Engineer: How does an antibody grip a surface crowded with carboxylates, with only a few hydrophobic side chains among them? That is the problem at this site on UPF0201 protein AArcMg_3524.

The target sequence is: MTGVYRVDVEITAPVFDTEVTSRVADAITSIFPNADLEESFGEIRGEAHSLEHFSELLHRQEILDTARGEFFSNREGDVFSFALKKQAAFEGRVNFSVGEPDELGEIAVRVRVDEPTLEAYVDQVAPPTEDGRPVEG

The starting antibody Fv is: VH: EVQLVQSGAEVKKPGESLKISCKGSGYSASMFVIGWVRQMPGKGLEWMGIISLADSRKRYSPSFQGQVTISADKSITTAYLQWSSLKASDTAMYYCARQTIKNKKKKLHWGQGTLVTVSS VL: DIVMTQTPLSSPVTLGQPASISCRSSQSLLDSDGNNRLYWLQQRPGQPPRLLIYEASNRASGVPDRFSGSGAGTDFTLKISRVEAEDVGVYYCMQKTPESATFGGGTKVEIK

The two are predicted to dock like this:
């Protein structure tokens, strides 16, 4: 069951002096390939309007329930947010960062859902599971 | 399409103050990094400085340090270029611009320009 | 500051013939990623500038393949293989880091 969604995705990651900027950019685009990136002042910022590839990674890695937990626990109104570990992103994998940040920081992501609702979009990106399988609409 | 919209043309006298604006569009516009470029009549492009809308961190070209003020208002996604006392030599077209990278391809986004005319 | 020097200042060209513009920087533009931080811009009369070439040799989206960039380090060239009427304007080289930029003085291309 696919709907038309209007969403805005903000992505931010620090680039430390010991890091290569293009490698941090590649880590971001390995998860968010449609992001427009901008670098300045020791960080990369990105904008996207879809989480399609990110959702594919959540399915392949079988971490849908973990993702739902992160999205809802960090919700504010029509916005949800989460952080990803840079080391996993360098390998093209999703690993949610919880607790204290790593020394090289994190990839911070904020998602605003304009339509239809945040809950409906989260169900699209990370559907709930039954017996370890996604519930399909 | 249009990501940066600048304020309209200005006709001023020497000694007057002026603040021109560059407004970003979109959800992430509050995080844009905006550069300012001057083009005097019949002359080339000159980089003036850059500002992050997210936190107002900025850097000026040495030629423009102390000559203008660059500022930002994150809540309305707007960068500003400001003079406390205009001179005739400030007559120019002023552009704002930002760079993005998508699919490893670079793109420059330019405002439409603001013509400032300073004459007695 | 890095100084960018363009030649020629003016390039009148017969329609359909090539044009070549040179840019020299006072310092190497090669960065630690192995890319040259050199851009070419086109400014048509009455318009904002437009990106043609980034990182010395990569064409921006929508730029015809008659435009090509070459060079490395301190010496760079923009070539237009067959000048068309729409190519009239001023061309700038630019060096750019995330927090700064410097432009060349510009080269006016016009049909003679």
């Amino acid at each position: 069951m696919t709907g038309v969604y209007r969403v805005d995705v903000e992505i931010t990651a620090p680039v430390f002096d010991t890091e290569v900027t293009s490698r941090v950019a590649d880590a971001i685009t390995s998860i968010f390939p449609n992001a427009d990136l901008e670098e300045s002042f020791g960080e990369i910022r990105g904008e996207a309007h879809s989480l399609e590839h990110f959702s594919e990674l959540l399915h392949r890695q079988e971490i849908l329930d973990t993702a739902r937990g992160e999205f809802f626990s960090n919700r504010e109104g029509d916005v949800f947010s989460f952080a990803l570990k840079k080391q996993a992103a360098f390998e093209g994998r999703v690993n949610f960062s919880v607790g204290e940040p790593d020394e090289l920081g994190e990839i911070a992501v904020r998602v605003r859902v304009d339509e239809p609702t945040l809950e409906a979009y989260v169900d699209q990106v990370a559907p709930p599971t039954e017996d370890g399988r996604p519930v399909e609409g | 399409e249009v990501q940066l919209v600048q304020s309209g043309a200005e006709v001023k006298k020497p000694g007057e103050s002026l603040k021109i604006s560059c407004k970003g569009s979109g959800y992430s516009a509050s995080m844009f990094v905006i550069g300012w470029v001057r083009q005097m009549p019949g002359k080339g492009l000159e980089w003036m400085g850059i500002i992050s809308l997210a936190d107002s961190r900025k850097r000026y070209s040495p030629s423009f340090q102390g000559q203008v003020t660059i500022s930002a208002d994150k809540s309305i996604t707007t960068a500003y270029l400001q003079w406390s006392s205009l001179k005739a030599s400030d007559t120019a077209m002023y552009y704002c611009a930002r760079q993005t990278i998508k699919n490893k391809k670079k793109k420059l986004h330019w405002g439409q320009g603001t013509l400032v005319t300073v004459s007695s | 500051d890095i100084v960018m020097t363009q030649t020629p200042l003016s390039s009148p060209v017969t329609l359909g013939q090539p044009a070549s513009i040179s840019c020299r920087s006072s310092q190497s533009l090669l960065d630690s990623d192995g890319n040259n931080r050199l851009y070419w811009l086109q400014q048509r009369p009455g318009q904002p500038p437009r990106l043609l070439i980034y990182e010395a040799s990569n064409r921006a989206s929508g730029v015809p393949d008659r435009f090509s960039g070459s060079g490395a380090g301190t010496d760079f060239t923009l070539k237009i293989s067959r000048v068309e009427a729409e190519d009239v304007g001023v061309y700038y080289c630019m060096q750019k880091t995330p927090e700064s930029a410097t432009f060349g003085g510009g080269t006016k291309v016009e049909i003679k």

Analyst: Every statement about binding here rests on a prediction, with structures and outcomes computed rather than measured. Numbering is sequential along each chain. Antibody positions are marked heavy or light, and the others belong to the target.

Engineer: Heavy Ile101 makes a backbone hydrogen bond with Leu37. What does heavy Ile101 to Phe do?

Analyst: The modelled interaction gets stronger, and this becomes the baseline. Phe keeps the bond and rests against Ala25, Leu37 and Glu38. The added packing probably outweighs lost contacts with Arg45 and Asp36.

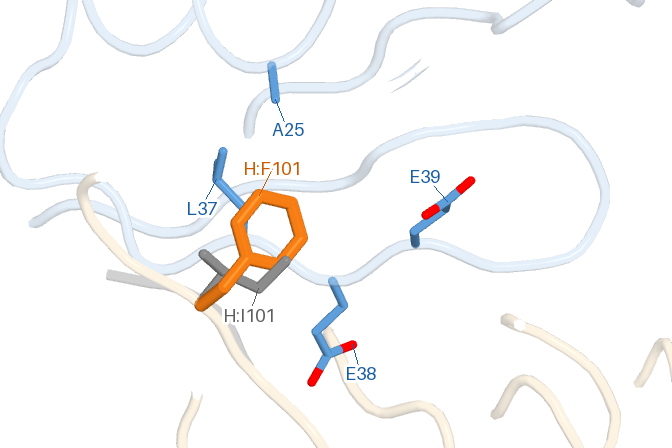
Heavy Ile101 to Phe, old side chain gray and new orange, with target Ala25, Leu37, Glu38 and Glu39 in blue. Dashes in these pictures mark polar contacts in a single prediction; the text goes by what most predictions agree on, which may be fewer bonds.

Engineer: And heavy Ile51 to Trp? The Ile only grazes Phe41.

Analyst: That brings a large predicted loss, with no reliable placement of the antibody. The bulky ring may distort its loop, but there are no contacts to confirm that.

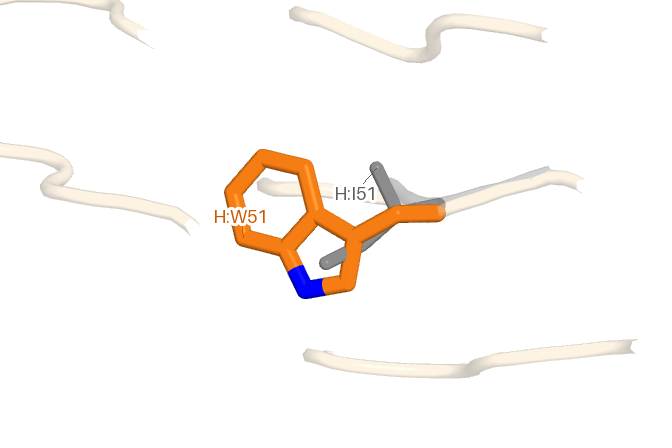
Heavy Ile51 to Trp, with the variant laid onto the earlier pose.

Engineer: What about heavy Phe101 to Glu, replacing the ring against Ala25, Leu37 and Glu38?

Analyst: It is a poorer predicted binder. The backbone bond survives but the packing goes, suggesting that a carboxylate suits this partly nonpolar patch badly.

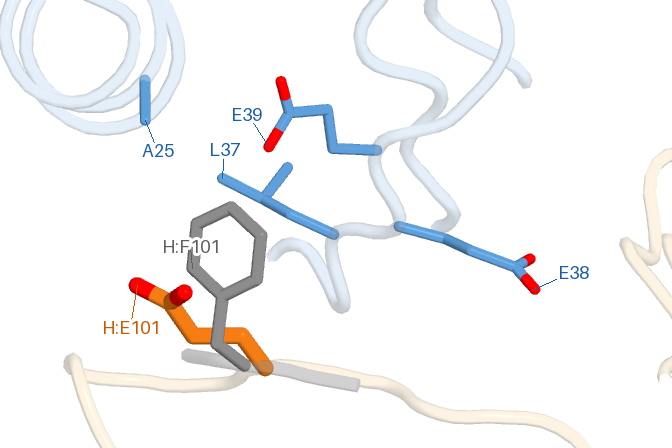
Heavy Phe101 to Glu, with target Ala25, Leu37 and Glu38.

Engineer: Heavy Lys102 lies against Asn34. How does heavy Lys102 to Asp fare?

Analyst: Predicted binding falls sharply, and no dependable pose emerges. Reversing the charge near the target's Asp36 plausibly creates repulsion.

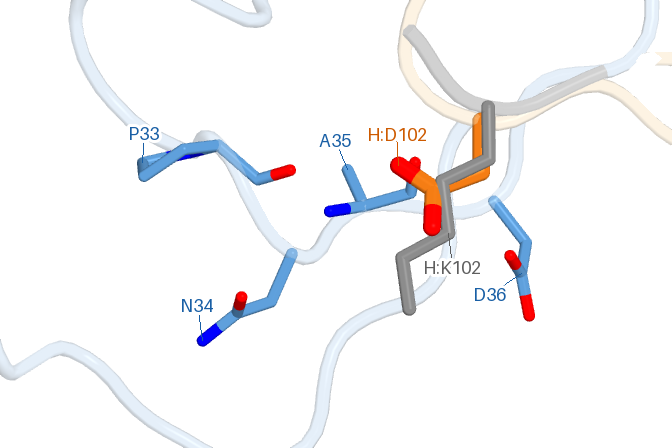
Heavy Lys102 to Asp, with target Asn34 and Asp36.

Engineer: Back at the Ala25, Leu37 and Glu38 patch, what about heavy Phe101 to Asn?

Analyst: The modelled interaction gets weaker. Asn holds the backbone bond and touches Leu37, but loses the other two. Since a neutral replacement also falls short, the ring's coverage seems to matter.

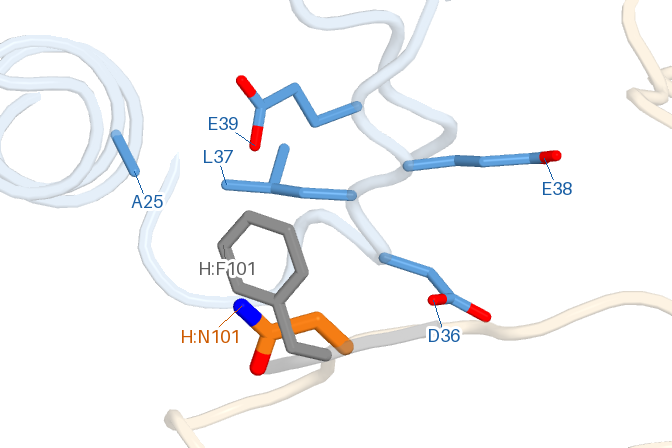
Heavy Phe101 to Asn, with target Ala25, Leu37 and Glu38.

Engineer: Light Asp33 hydrogen-bonds to Ser22. What follows from light Asp33 to Lys?

Analyst: A large predicted loss. Lys finds no steady partner and the antibody shifts, losing contacts with Ala25, Asp26 and Asn34. The Ser22 bond may help anchor it to the target's helix.

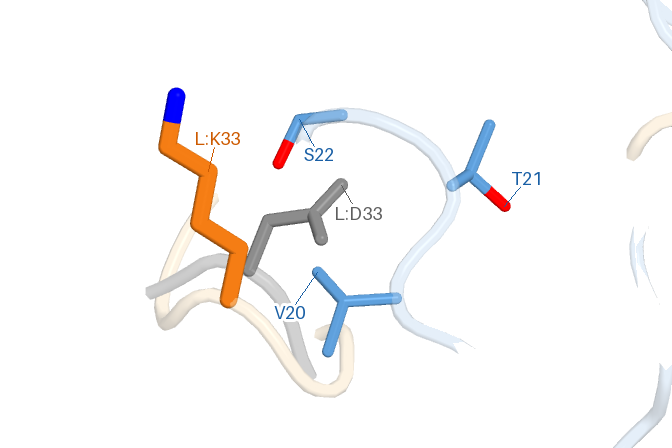
Light Asp33 to Lys, with target Val20, Thr21 and Ser22.

Engineer: Heavy Lys104 forms a salt bridge with Asp26. What does heavy Lys104 to Tyr change?

Analyst: Predicted binding is about level, so the baseline keeps Lys. Tyr hydrogen-bonds to Asp26 and leans on it, apparently making up for the salt bridge.

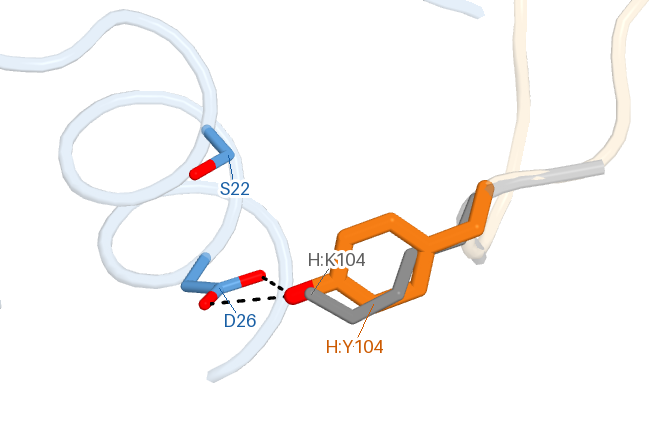
Heavy Lys104 to Tyr, with target Ser22 and Asp26.

Engineer: This trial pairs light Thr97 to Asp with light Glu99 to Asp. The Thr has no steady contact, while the Glu touches Phe41 and bonds to its backbone.

Analyst: Together they give a predicted gain, and both enter the baseline. Light Asp97 still has no partner, and light Asp99 keeps the same contacts. Elsewhere, heavy Phe32 gains packing and a backbone bond with Glu38. The fit may adjust subtly, but neither substitution can be credited alone.

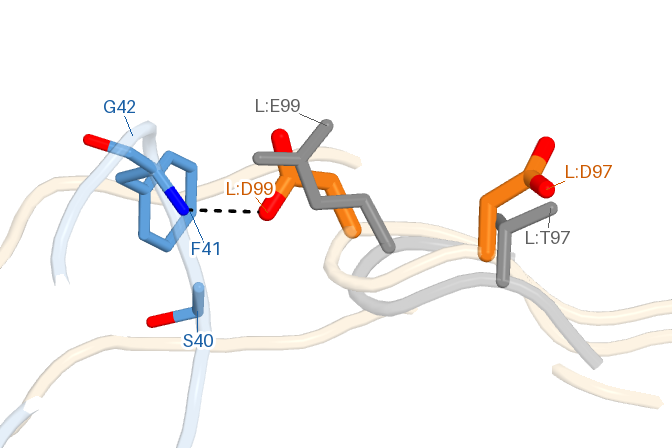
Light Thr97 to Asp and Glu99 to Asp, with target Ser40, Phe41 and Gly42.

Engineer: What about heavy Ser30 to Phe with heavy Phe101 to Gln? The Ser touches Glu47, and the existing Phe covers Ala25, Leu37 and Glu38.

Analyst: The result is a much poorer predicted binder. The pose moves, heavy Phe30 meets Glu10, Ile11 and Arg45, and heavy Gln101 only brushes Asp36 and Leu37, without the backbone bond. Losing the ring probably contributes, though the two effects cannot be separated.

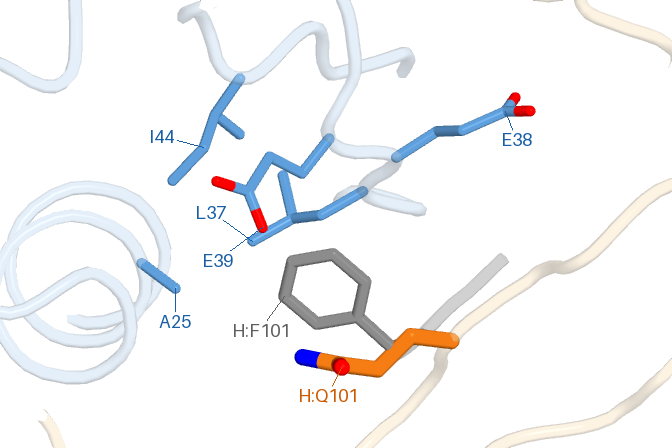
Heavy Phe101 to Gln, with target Ala25, Leu37 and Glu38.

Engineer: Heavy Ser28 hydrogen-bonds to Glu47 and His49. How does heavy Ser28 to Asp compare?

Analyst: Modelled binding weakens. Both bonds go, and the new side chain lies against Asp8. Unlike a hydroxyl, a carboxylate cannot donate a hydrogen bond to Glu47, which may explain it.

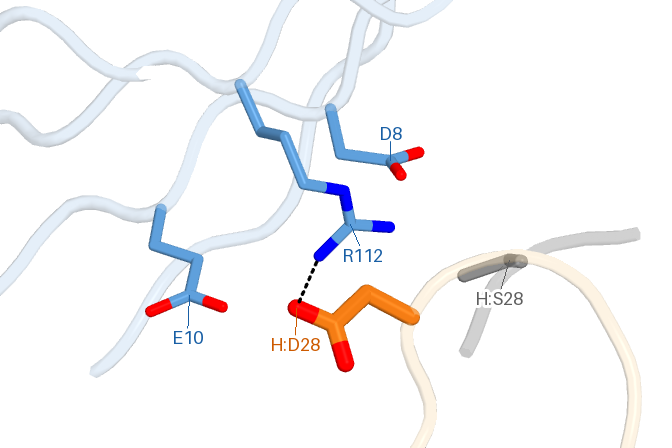
Heavy Ser28 to Asp, the old binder laid onto the new pose, with target Asp8, Glu10 and Arg112.

Engineer: Take heavy Arg57 to Gln with heavy Gln99 to Asp. The Arg touches Phe41, bonds to its backbone and forms a salt bridge with Glu43. Heavy Gln99 skims Leu37 and Glu38.

Analyst: The pair produces a predicted loss. Heavy Gln57 retains only the Phe41 packing, and heavy Asp99 stays marginal. The missing Arg bonds are a likely cause, although the added negative charge could contribute.

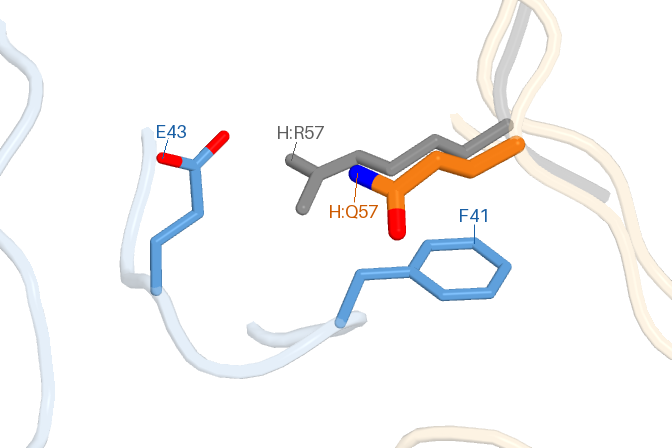
Heavy Arg57 to Gln, with target Phe41 and Glu43.

Engineer: Heavy Phe32 contacts Glu10, Glu38, Arg45 and Gly46, and its backbone bonds to Glu38. What happens with heavy Phe32 to Met?

Analyst: The modelled interaction gets weaker. Met scarcely reaches Glu38 and loses the rest. A flexible chain presumably covers these strands less well than a flat ring.

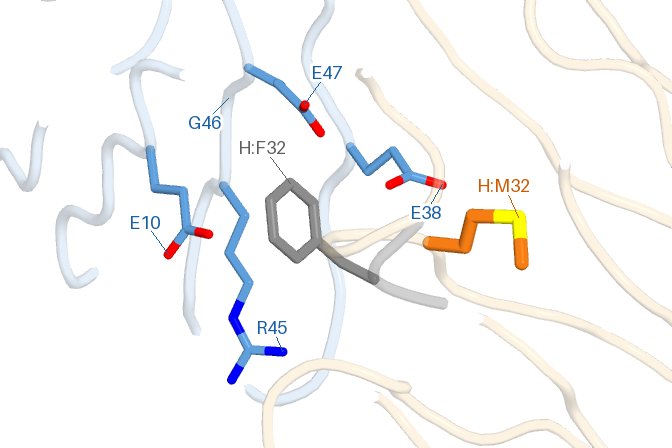
Heavy Phe32 to Met, with target Glu10, Glu38, Arg45 and Gly46.

Engineer: And heavy Thr100 to Phe, where the Thr sits against Glu38?

Analyst: Expected binding drops steeply. The ring contacts Asp36 instead, while heavy Phe32 loses its Glu10 contact and Glu38 bond. Extra bulk here seems to disturb the neighbouring loop's fit.

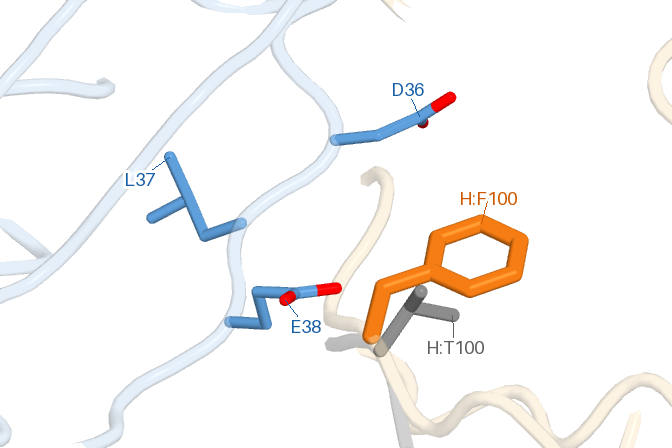
Heavy Thr100 to Phe, with target Asp36, Leu37 and Glu38.

Engineer: Heavy Val33 touches Ser40 and bonds through its backbone to Glu38. What does heavy Val33 to Asn do?

Analyst: It makes a better predicted binder and joins the baseline. Asn keeps both contacts and adds a side-chain hydrogen bond to Glu38, probably the main benefit. Light Pro98 also gains a backbone bond to Ser40, and heavy Asp55 no longer crowds the like-charged Glu43, though light Asp33 loses a bond to Ser22's backbone.

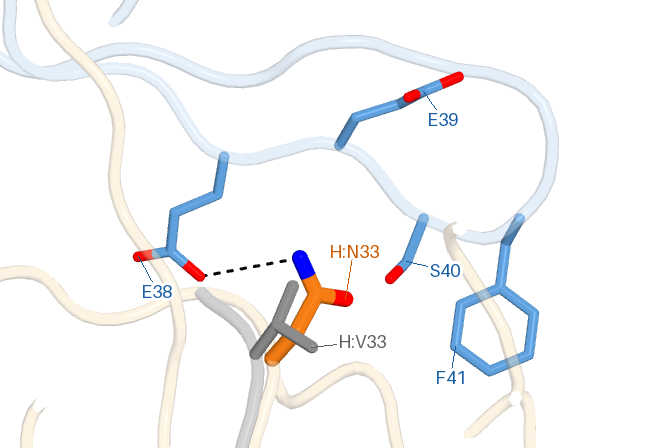
Heavy Val33 to Asn, with target Glu38 and Ser40.

Engineer: Heavy Phe32 now covers Glu38, Arg45 and Gly46, with its backbone bond intact. What about heavy Phe32 to Glu?

Analyst: The predicted loss is large. Only faint contacts with Glu38 and Arg45 remain there. As with Met, the ring is gone, and placing an acid beside Glu38 likely adds to the cost.

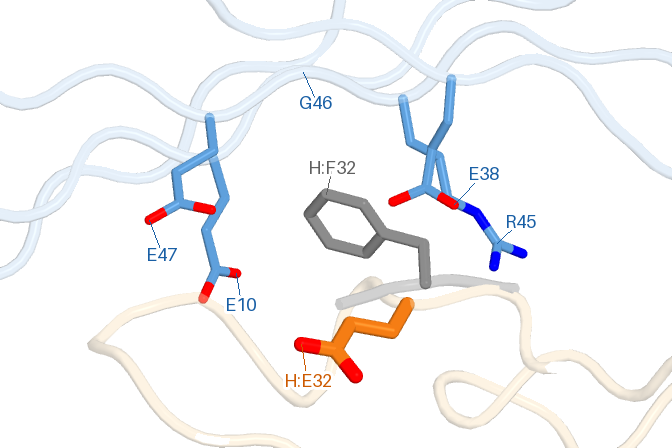
Heavy Phe32 to Glu, with target Glu38, Arg45 and Gly46.

Engineer: How does heavy Arg57 to Asp fare, given that the Arg engages Phe41 and Glu43?

Analyst: Computed binding gets weaker. Asp still touches Phe41 but loses the hydrogen bond and salt bridge, and several nearby bonds rearrange or disappear. As the Gln variant suggests, length and positive charge both appear useful here.

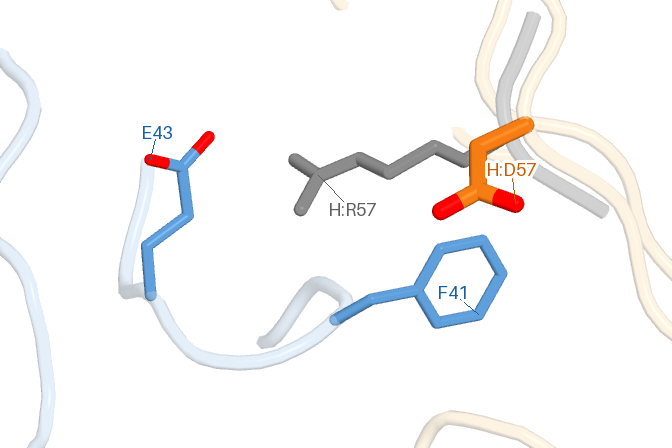
Heavy Arg57 to Asp, with target Phe41 and Glu43.

Engineer: Heavy Ala54 rests against Arg45. What comes of heavy Ala54 to Gln?

Analyst: The prediction is essentially unchanged, so Ala stays. Gln keeps the contact and adds a hydrogen bond to Arg45, perhaps only repaying the cost of shedding water and fixing a flexible side chain.

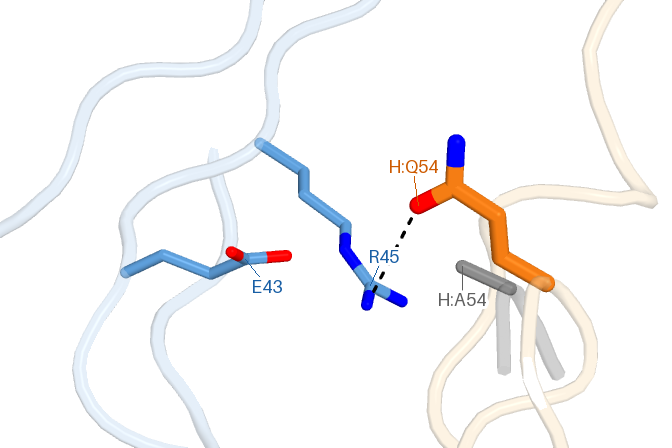
Heavy Ala54 to Gln, with target Glu43 and Arg45.

Engineer: Which design comes out best overall?

Analyst: The one carrying heavy Val33 to Asn, heavy Ile101 to Phe, light Thr97 to Asp and light Glu99 to Asp. It is a far better predicted binder than the start, with a confidently modelled interface.

Its sequence is: VH: EVQLVQSGAEVKKPGESLKISCKGSGYSASMFNIGWVRQMPGKGLEWMGIISLADSRKRYSPSFQGQVTISADKSITTAYLQWSSLKASDTAMYYCARQTFKNKKKKLHWGQGTLVTVSS VL: DIVMTQTPLSSPVTLGQPASISCRSSQSLLDSDGNNRLYWLQQRPGQPPRLLIYEASNRASGVPDRFSGSGAGTDFTLKISRVEAEDVGVYYCMQKDPDSATFGGGTKVEIK

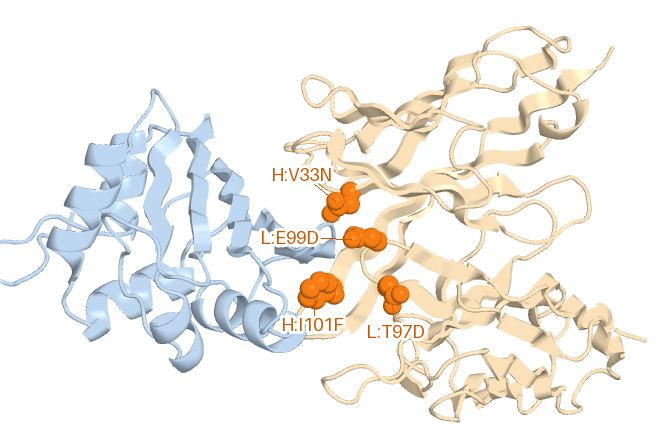
The whole final complex, target pale blue and binder pale orange, with side chains that differ from the start as orange spheres.

Engineer: So what does this target want from a binder?

Analyst: The predictions favor two aromatic rings, heavy Phe101 over Ala25 and Leu37, and heavy Phe32 across Glu38, Arg45 and Gly46. Around them, they favor hydrogen-bond donors or positive charges facing the target's acids: heavy Asn33 and heavy Arg98 at Glu38, heavy Arg57 at Glu43, and Lys or Tyr at heavy 104 for Asp26. Acids suit places where they accept hydrogen bonds, as light Asp33 does from Ser22 and light Asp99 from Phe41's backbone.

They disfavor acids at heavy 28, 32, 57, 101 and 102, Lys at light 33, and large rings at heavy 51 and 100. Bulk appears to help only where the target offers a surface to receive it.